Designing a minibinder against a Sel1 repeat protein

The target is a Sel1 repeat family protein from Bacteroidota, or possibly one domain of it.

Target sequence: MTLDQFNQSLTQAQPPADVHPVLQALWYDANGNWAHAHEIAQSQEGNQPYDHLHAYLHRKEGDRFNANYWYRRAGATFFNGSLDEEWKQLVQNYCRG

Starting binder, 82 residues: QPVRFHIAPDTTFSEEDLRKLIEAMRRLQDVINDPGASKAEKQEAGKALSSVAQEIYDSSTDPADRRNLEEIMEEVFDAVPF

Computed backbone of the complex, before any changes:
């Protein structure tokens, strides 16, 4: 799935079925379902992509301590940019081209 | 091993802030050690402590206070991730 195809999917009623679960979580987050995105992040604690998603979600809600914790668990630095920039970076990690 | 939270000796927390922290830490310890407590109950106690820590952190300018709150919260998330 390309980045453009994923962005076009944001207007659909459901996320793309045949993509990484973290990309599905980022679809839910973009559609205002933070709670479902968070459930996906929690489903594989200790898995680097899921822990990074988890950190982003807590940064988005303003939970500094929680975000710091999950960035460290993911081996990532606390993102220095807008929430939109981080979302796009995370999406690009799972798109082809 | 039981989870242990520490107030560092070089902190300057007010009496009121210490009382709030200690109460929330004791509540979390009680729930973690309760074999009948659900994951949701443990997470609720962890969120309560996080809320107290965040309030104190935001009003504090003391680096030792802020560092100790970060250490406490690291231990909380290790014990009860959410």
């Amino acid at each position: 799935m390309t980045l453009d195809q994923f962005n076009q999917s944001l207007t659909q009623a459901q996320p793309p079925a045949d993509v990484h679960p973290v990309l599905q979580a980022l679809w839910y987050d973009a559609n205002g379902n933070w709670a479902h995105a968070h459930e996906i992040a929690q489903s594989q604690e200790g898995n680097q992509p899921y822990d990074h998603l988890h950190a982003y979600l807590h940064r988005k809600e303003g939970d500094r301590f929680n975000a710091n914790y999950w960035y460290r668990r993911a081996g990532a630095t606390f993102f220095n940019g807008s929430l939109d920039e981080e979302w796009k970076q995370l999406v690009q990690n799972y798109c082809r081209g | 091993q039981p989870v242990r939270f520490h107030i560092a000796p070089d902190t300057t927390f007010s009496e009121e802030d210490l009382r709030k922290l200690i109460e929330a830490m004791r509540r979390l310890q009680d729930v973690i050690n309760d074999p009948g407590a659900s994951k949701a109950e443990k997470q609720e106690a962890g969120k309560a402590l996080s809320s107290v820590a965040q309030e104190i952190y935001d009003s504090s300018t003391d680096p030792a206070d802020r560092r100790n709150l970060e250490e406490i919260m690291e231990e909380v998330f290790d014990a009860v991730p959410f």

The site on the target is mostly helical. It includes the aromatic Phe65, Tyr69 and Trp70, the polar His54, His58 and Asn66, and the charged Glu61, Asp63, Arg64 and Arg72. All structures and binding effects here come from computation, not measurement. Substitutions always refer to the binder, and each variant is made from, and compared with, the best design so far.

Variant 1. Q: Binder Gln43, in helix 2, has no steady contact, while Phe77, in helix 3, lies against target Phe65, Asn66 and Tyr69. What does p.Gln43Ser/p.Phe77Ser do? A: Predicted affinity is lower, and the starting design stays. The variant cannot be placed reliably on the target. A small, polar serine probably leaves bare the aromatic surface that Phe77 covers.

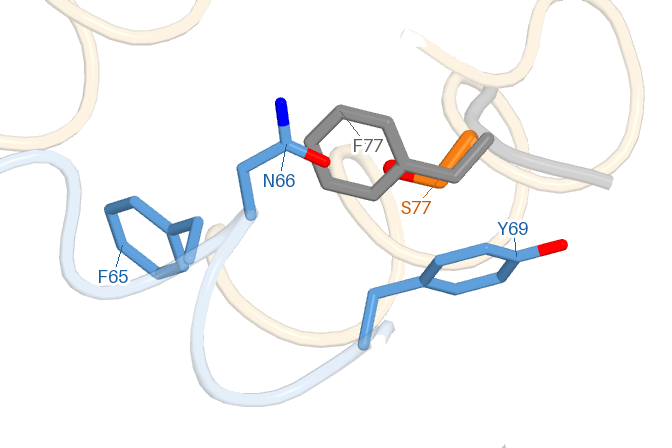
Binder p.Phe77Ser beside target Phe65, Asn66 and Tyr69, with the old side chain gray, the new one orange and target residues blue. Dashes in these pictures mark polar contacts in a single prediction; the text follows the consensus of the predictions, so the two can differ.

Variant 2. Q: Binder Asp78 hydrogen-bonds to target Tyr69 and forms a salt bridge with Arg73, and Pro81, in the terminal loop, rests on target Glu45 and Trp70. How does p.Asp78Trp/p.Pro81Trp fare? A: The modelled interaction gets much weaker, so the pair is dropped. No dependable binding position emerges. Trading a compact, rigid proline for tryptophan may disrupt the tail, though either substitution could be responsible.

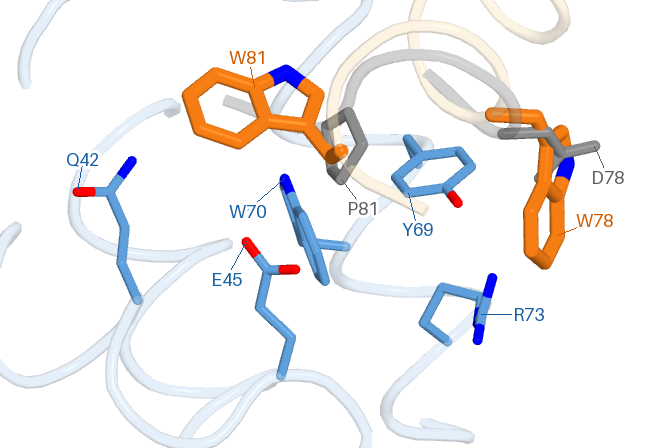
Binder p.Asp78Trp/p.Pro81Trp, overlaid on the earlier pose, near target Glu45, Tyr69, Trp70 and Arg73.

Variant 3. Q: Binder Leu69 and Met73, both in helix 3, press against target Phe65. What happens with two aromatic rings there, in p.Leu69Phe/p.Met73Tyr? A: This is predicted to be very damaging and is not kept. How the variant would sit is uncertain. Rigid rings may crowd a space that aliphatic side chains fill comfortably.

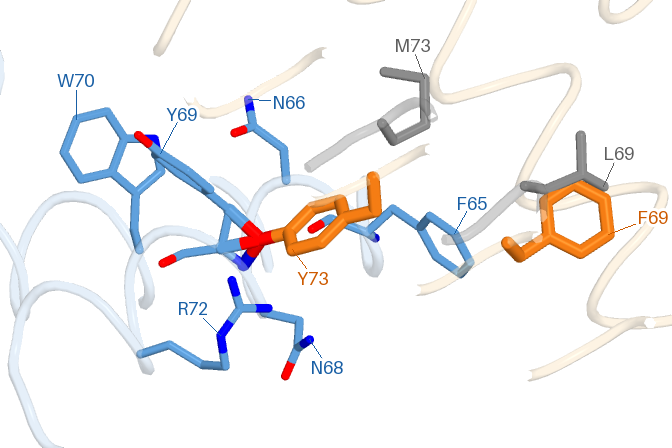
Binder p.Leu69Phe/p.Met73Tyr near target Phe65, Asn68 and Tyr69.

Variant 4. Q: Binder Glu75 has no lasting contact. The C-terminal Phe82 leans on target Asn66 and hydrogen-bonds through its backbone to His58, Asn66 and Trp70. What follows from p.Glu75Lys/p.Phe82Ile? A: The pair is expected to enhance affinity and becomes the best design so far. The Ile82 backbone bonds to target His54, His58 and Trp70, while Lys75 stays uninvolved. Binder Ser50 gains a hydrogen bond to target Asp63, and Pro81 leaves target Glu45. The smaller side chain may let the chain end settle better, but the charge reversal could also contribute.

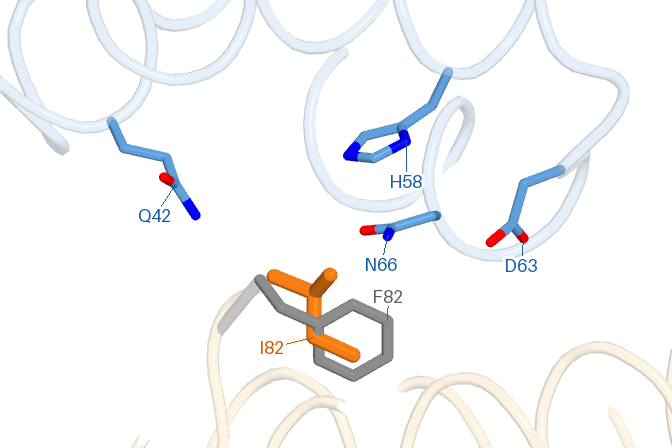
Binder p.Phe82Ile with target Gln42, His58, Asp63 and Asn66.

Variant 5. Q: Binder Phe5, in a loop, makes no steady contact, and Glu74 touches target Tyr69 and forms a salt bridge with Arg72. What is the effect of p.Phe5Leu/p.Glu74Gln? A: Predicted affinity is higher, and both substitutions are carried forward. Leu5 makes no steady contact either, while Gln74 lies along target Tyr69 and Arg72. The salt bridge appears dispensable, perhaps because exposed charge pairs gain little in water and glutamine covers similar surface.

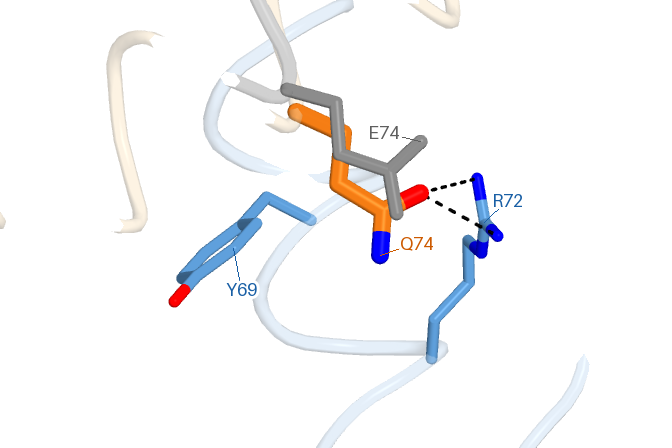
Binder p.Glu74Gln with target Tyr69 and Arg72.

Variant 6. Q: Binder Met73 touches target Phe65, and Asp78 hydrogen-bonds to target Tyr69. What does p.Met73Ile/p.Asp78Gln bring? A: The modelled interaction gets weaker, and the variant is set aside. Ile73 still meets target Phe65, but Gln78 only grazes Tyr69. In helix 2, Ser50, Ala53 and Gln54 lose contacts with target Asp63, Phe65 and the Arg64 backbone, respectively. Branched isoleucine may shift how the helices sit around the target ring.

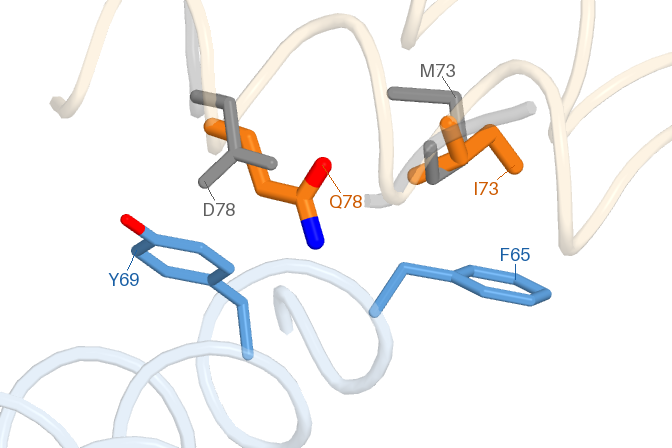
Binder p.Met73Ile/p.Asp78Gln with target Phe65 and Tyr69.

Variant 7. Q: Binder Lys47, in helix 2, forms salt bridges with target Glu61 and Asp63, and Phe77 covers target Phe65, Asn66 and Tyr69. How does p.Lys47Tyr/p.Phe77Met compare? A: It is expected to reduce affinity sharply and is discarded. The binder finds no convincing placement. Tyrosine lacks the charge that suits the acidic pair, and flexible methionine lacks a flat ring, so both losses may matter.

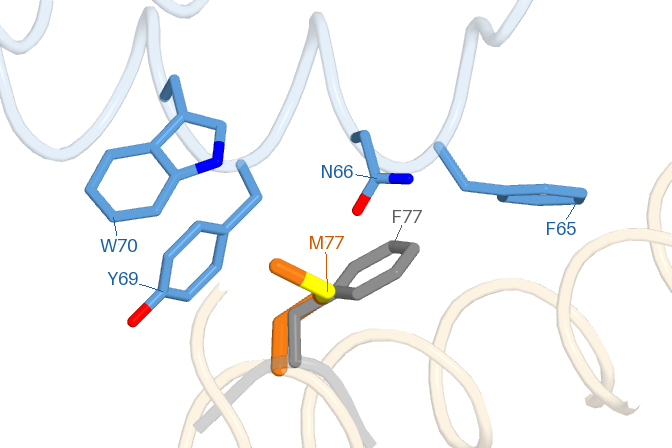
Binder p.Phe77Met near target Phe65, Asn66, Tyr69 and Trp70.

Variant 8. Q: Binder Gln54 touches target Phe65 and bonds to the Gly62 and Arg64 backbone. Gln74 lies along target Tyr69 and Arg72, Asp78 bonds to Tyr69, and the Ile82 backbone now bonds to target His54, His58, Asn66 and Trp70. What about p.Gln54Lys/p.Gln74Glu/p.Asp78Asn/p.Ile82Phe? A: Predicted affinity is far lower, so none is kept. Lys54 merely brushes target Gly62 and Phe65, and Phe82 leans on Asn66 but misses His54. Glu74 regains its salt bridge, and Asn78 keeps the bond to target Tyr69. The hydrogen bonds lost at binder positions 54 and 82 are plausible causes.

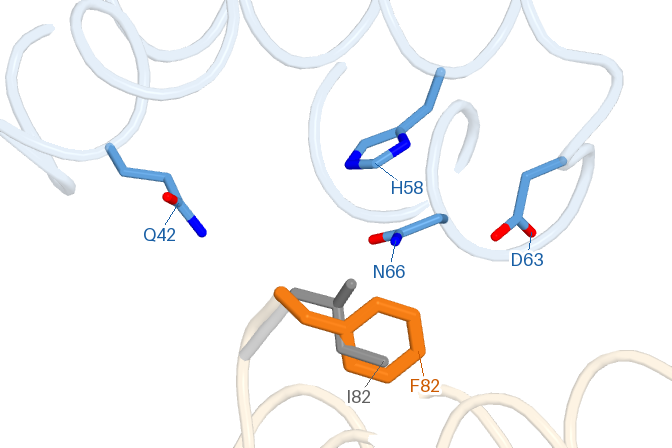
Binder p.Ile82Phe with target Gln42, His58, Asp63 and Asn66.

Variant 9. Q: Binder Gln54 bonds to the target backbone and, like Leu69, touches target Phe65. What comes of p.Gln54Pro/p.Leu69Thr? A: The pair is predicted to be highly damaging and goes no further. Pro54 touches target Phe65 without the hydrogen bonds, and Thr69 has no steady partner. Binder Ser50 and Ala53 also lose their contacts. Proline probably distorts helix 2, while threonine seems too short to reach the ring.

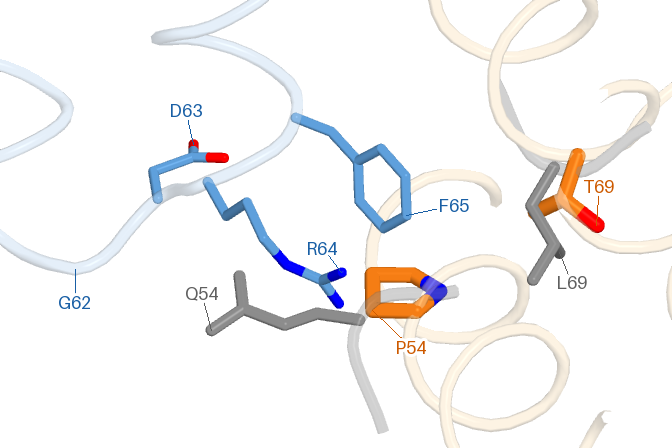
Binder p.Gln54Pro/p.Leu69Thr with target Gly62, Asp63, Arg64 and Phe65.

Variant 10. Q: Binder Phe77 lies against target Phe65, Asn66 and Tyr69, and Pro81 against target Trp70. What do two amides do, in p.Phe77Gln/p.Pro81Asn? A: The modelled interaction gets far weaker, and the best design so far stands. No trustworthy complex is obtained. Polar amides are probably poor substitutes for nonpolar rings against this aromatic surface.

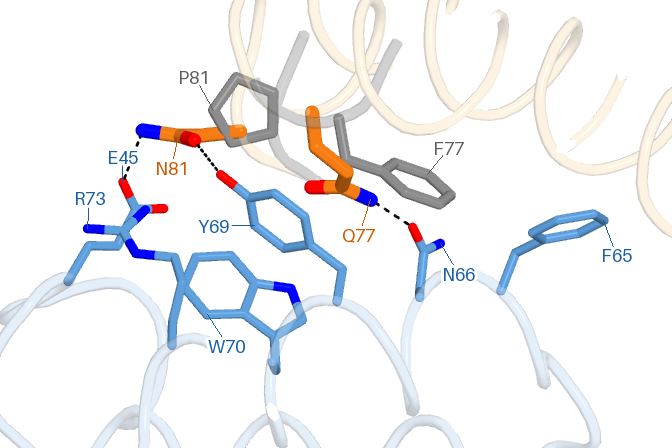
Binder p.Phe77Gln/p.Pro81Asn near target Phe65, Asn66, Tyr69 and Trp70.

Variant 11. Q: Binder Ser50 bonds to target Asp63, and Tyr57 rests on target Arg64 and Phe65. Phe77 covers the target's Phe65, Asn66 and Tyr69, and Ile82 makes the terminal backbone bonds. How does p.Ser50Lys/p.Tyr57Met/p.Phe77Tyr/p.Ile82Phe turn out? A: A large drop in affinity is predicted, and the variant is rejected. Its position on the target is unresolved. With so much altered at once, the cause cannot be assigned to the added hydroxyl at 77 or to any other single change.

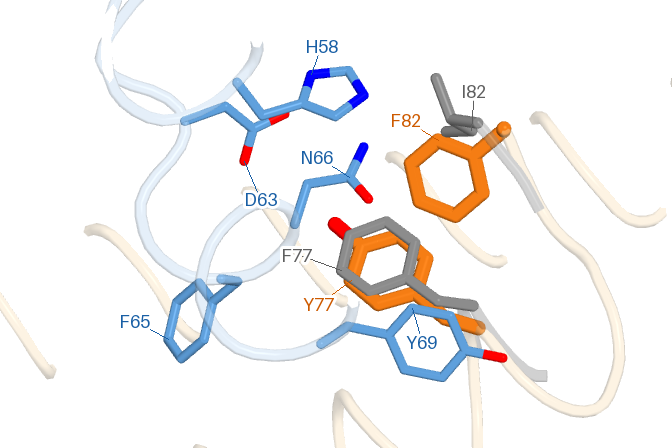
Binder p.Phe77Tyr/p.Ile82Phe near target His58, Phe65, Asn66 and Tyr69.

Variant 12. Q: Binder Tyr57 and Phe77 both meet target Phe65, with the first also touching Arg64 and the second Asn66 and Tyr69. What does p.Tyr57Leu/p.Phe77Met do? A: It is expected to reduce affinity greatly and is not retained. The binding arrangement cannot be modelled with confidence. Both replacements are hydrophobic, which suggests that shape or aromatic character also matters at one or both positions.

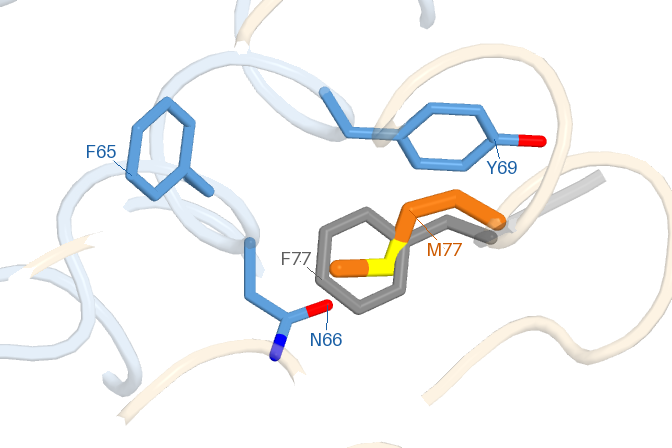
Binder p.Phe77Met near target Phe65, Asn66 and Tyr69.

Variant 13. Q: Binder Met73 contacts target Phe65, and the Ile82 backbone bonds to target His54, His58, Asn66 and Trp70. What is the result of p.Met73Arg/p.Ile82Val? A: Predicted affinity is much lower, so both are dropped. No reliable placement is found. Arginine brings charge into a nonpolar cluster near the target's own arginines, which seems a likelier cause than the modest trimming to valine.

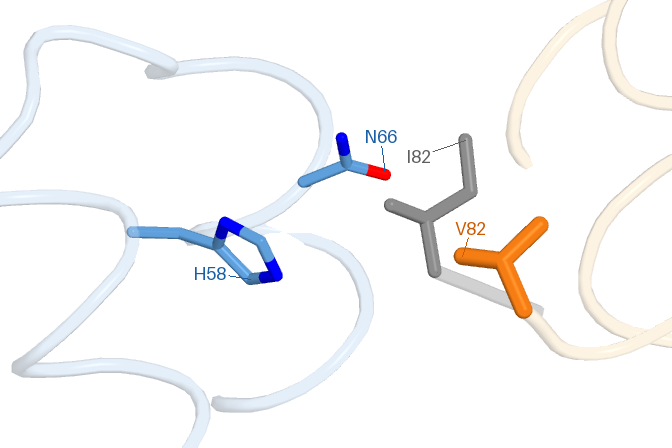
Binder p.Ile82Val near target His58 and Asn66.

Variant 14. Q: Binder Gln74 touches target Tyr69 and Arg72, Asp78 bonds to Tyr69, Pro81 rests on target Trp70, and Ile82 makes the terminal backbone bonds. How does p.Gln74Gly/p.Asp78Glu/p.Pro81Ser/p.Ile82Met fare? A: The set is predicted to be severely damaging and is abandoned. Its contacts cannot be established. Glycine in a helix and the loss of proline both add flexibility, which may loosen this end of the binder.

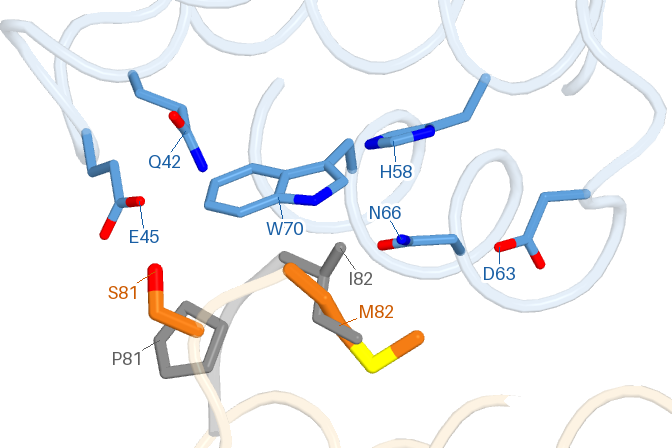
Binder p.Pro81Ser/p.Ile82Met near target Glu45, His58, Asn66 and Trp70.

Variant 15. Q: Binder Ser50 hydrogen-bonds to target Asp63, and Phe77 spans target Phe65, Asn66 and Tyr69. What happens with p.Ser50Met/p.Phe77Leu? A: The modelled interaction gets much weaker, and the pair is left behind. Leu77 keeps the same partners and adds a backbone bond to target Tyr69, while Pro81 regains target Glu45. However, Met50 only skims target Phe65, binder Ala53 loses that ring, and Gln54 and Tyr57 lose contacts with target Arg64. Helix 2 appears to be displaced, perhaps by the bulkier methionine.

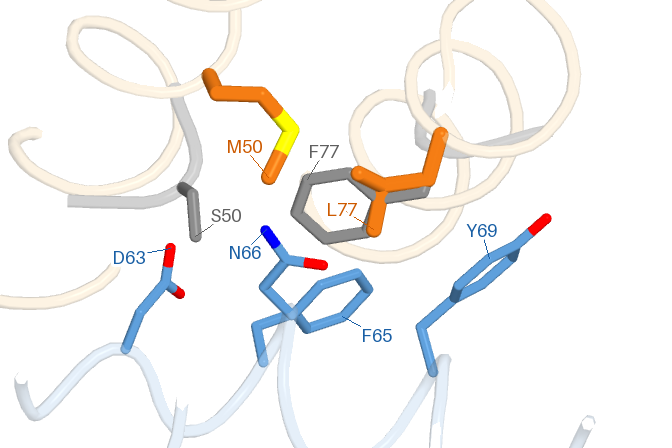
Binder p.Ser50Met/p.Phe77Leu with target Asp63, Phe65, Asn66 and Tyr69.

Variant 16. Q: Binder Lys47 pairs with target Glu61 and Asp63, Leu69 and Phe77 meet target Phe65, and Asp78 bonds to target Tyr69. What does p.Lys47Ile/p.Leu69Ile/p.Phe77Val/p.Asp78Glu yield? A: Predicted affinity is lower, and the variant is not adopted. Ile69 and Val77 keep their partners, but Ile47 has none, and Glu78 touches target Tyr69 without a hydrogen bond. Binder Gln54 trades target Arg64 for Asp63, Pro81 gains target Tyr69, and Ala53 and Glu70 leave target Phe65. The lost salt bridges and thinner cover around that ring may explain the decline.

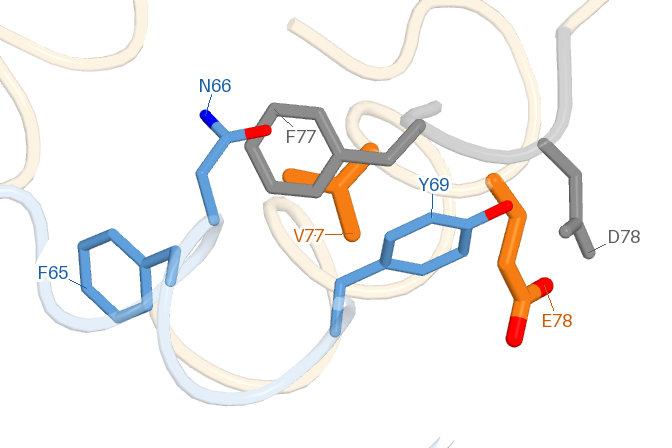
Binder p.Phe77Val/p.Asp78Glu with target Phe65, Asn66 and Tyr69.

Variant 17. Q: Binder Pro2 and Lys75 have no steady contacts, Gln74 lies along target Tyr69 and Arg72, and Ile82 makes the terminal backbone bonds. What follows from p.Pro2Arg/p.Gln74Glu/p.Lys75Glu/p.Ile82Phe, which restores three starting residues? A: It is expected to reduce affinity markedly and is discarded. Arg2 and Glu75 stay uninvolved, and Glu74 pairs with target Arg72 again. Phe82 lacks the bonds to target His54 and Trp70, and Ser50 loses target Asp63. This fits the idea that phenylalanine seats the chain end less well, without isolating it.

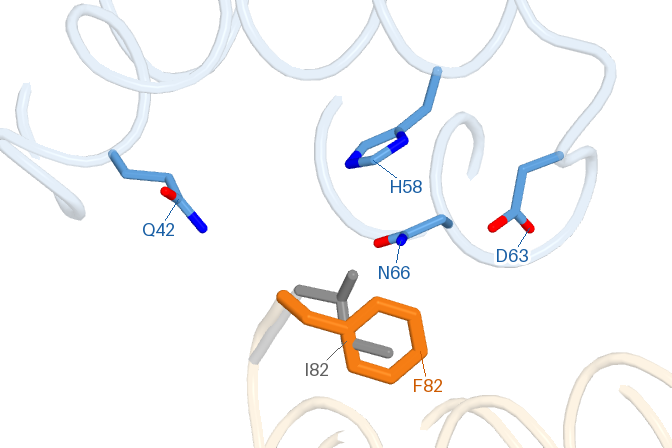
Binder p.Ile82Phe with target Gln42, His58, Asp63 and Asn66.

Variant 18. Q: Binder Ala8 and Ala37, in loops, and Asp65, in helix 3, have no steady contacts, while Asp78 hydrogen-bonds to target Tyr69. What does p.Ala8Asp/p.Ala37Ser/p.Asp65Asn/p.Asp78Tyr do? A: The set is predicted to be advantageous and becomes the best design so far. Tyr78 makes only slight contact with target Tyr69, and the other new residues make no steady contact. The contacts do not explain the gain, though they suggest that the Asp78 hydrogen bond is not essential.

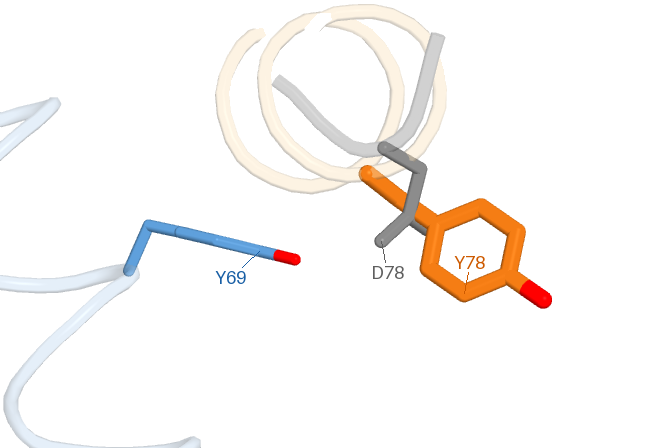
Binder p.Asp78Tyr with target Tyr69.

The best design overall is variant 18, which includes the substitutions of variants 4 and 5. Its predicted affinity is far higher than that of the starting design, and its interface is modelled with confidence.

Final sequence: QPVRLHIDPDTTFSEEDLRKLIEAMRRLQDVINDPGSSKAEKQEAGKALSSVAQEIYDSSTDPANRRNLEEIMQKVFYAVPI

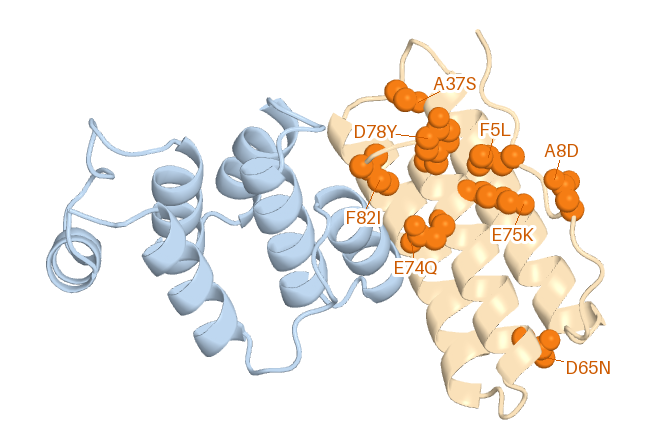
The final complex, with the target pale blue, the binder pale orange and side chains that differ from the start as orange spheres.

What does this target want from a binder? The predictions favor a close-fitting, largely nonpolar cradle for target Phe65, built from binder Ala53, Gln54, Tyr57, Leu69, Glu70, Met73 and Phe77. Phenylalanine is the preferred choice at 77, where it also covers target Asn66 and Tyr69. Every variant that replaces it ranks lower, although each carries other changes too.

At the binder's tail, the predictions favor Pro81 against target Trp70, followed by isoleucine, whose backbone bonds to target His54, His58, Asn66 and Trp70. Around the edge they favor polar side chains: a small Ser50 for target Asp63, Gln54 and Glu70 for target Arg64, and neutral Gln74 along target Tyr69 and Arg72. In the final model, binder Lys39 and Gln43 also hydrogen-bond to target Gln42 and His38, respectively, and Glu70 to target Asn68.

The predictions argue against charge or extra rings at binder position 73, bulk at 50, proline or glycine within the contacting helices, and loss of Lys47 or Pro81. Since substitutions always come in groups here, these preferences are inferences from combinations.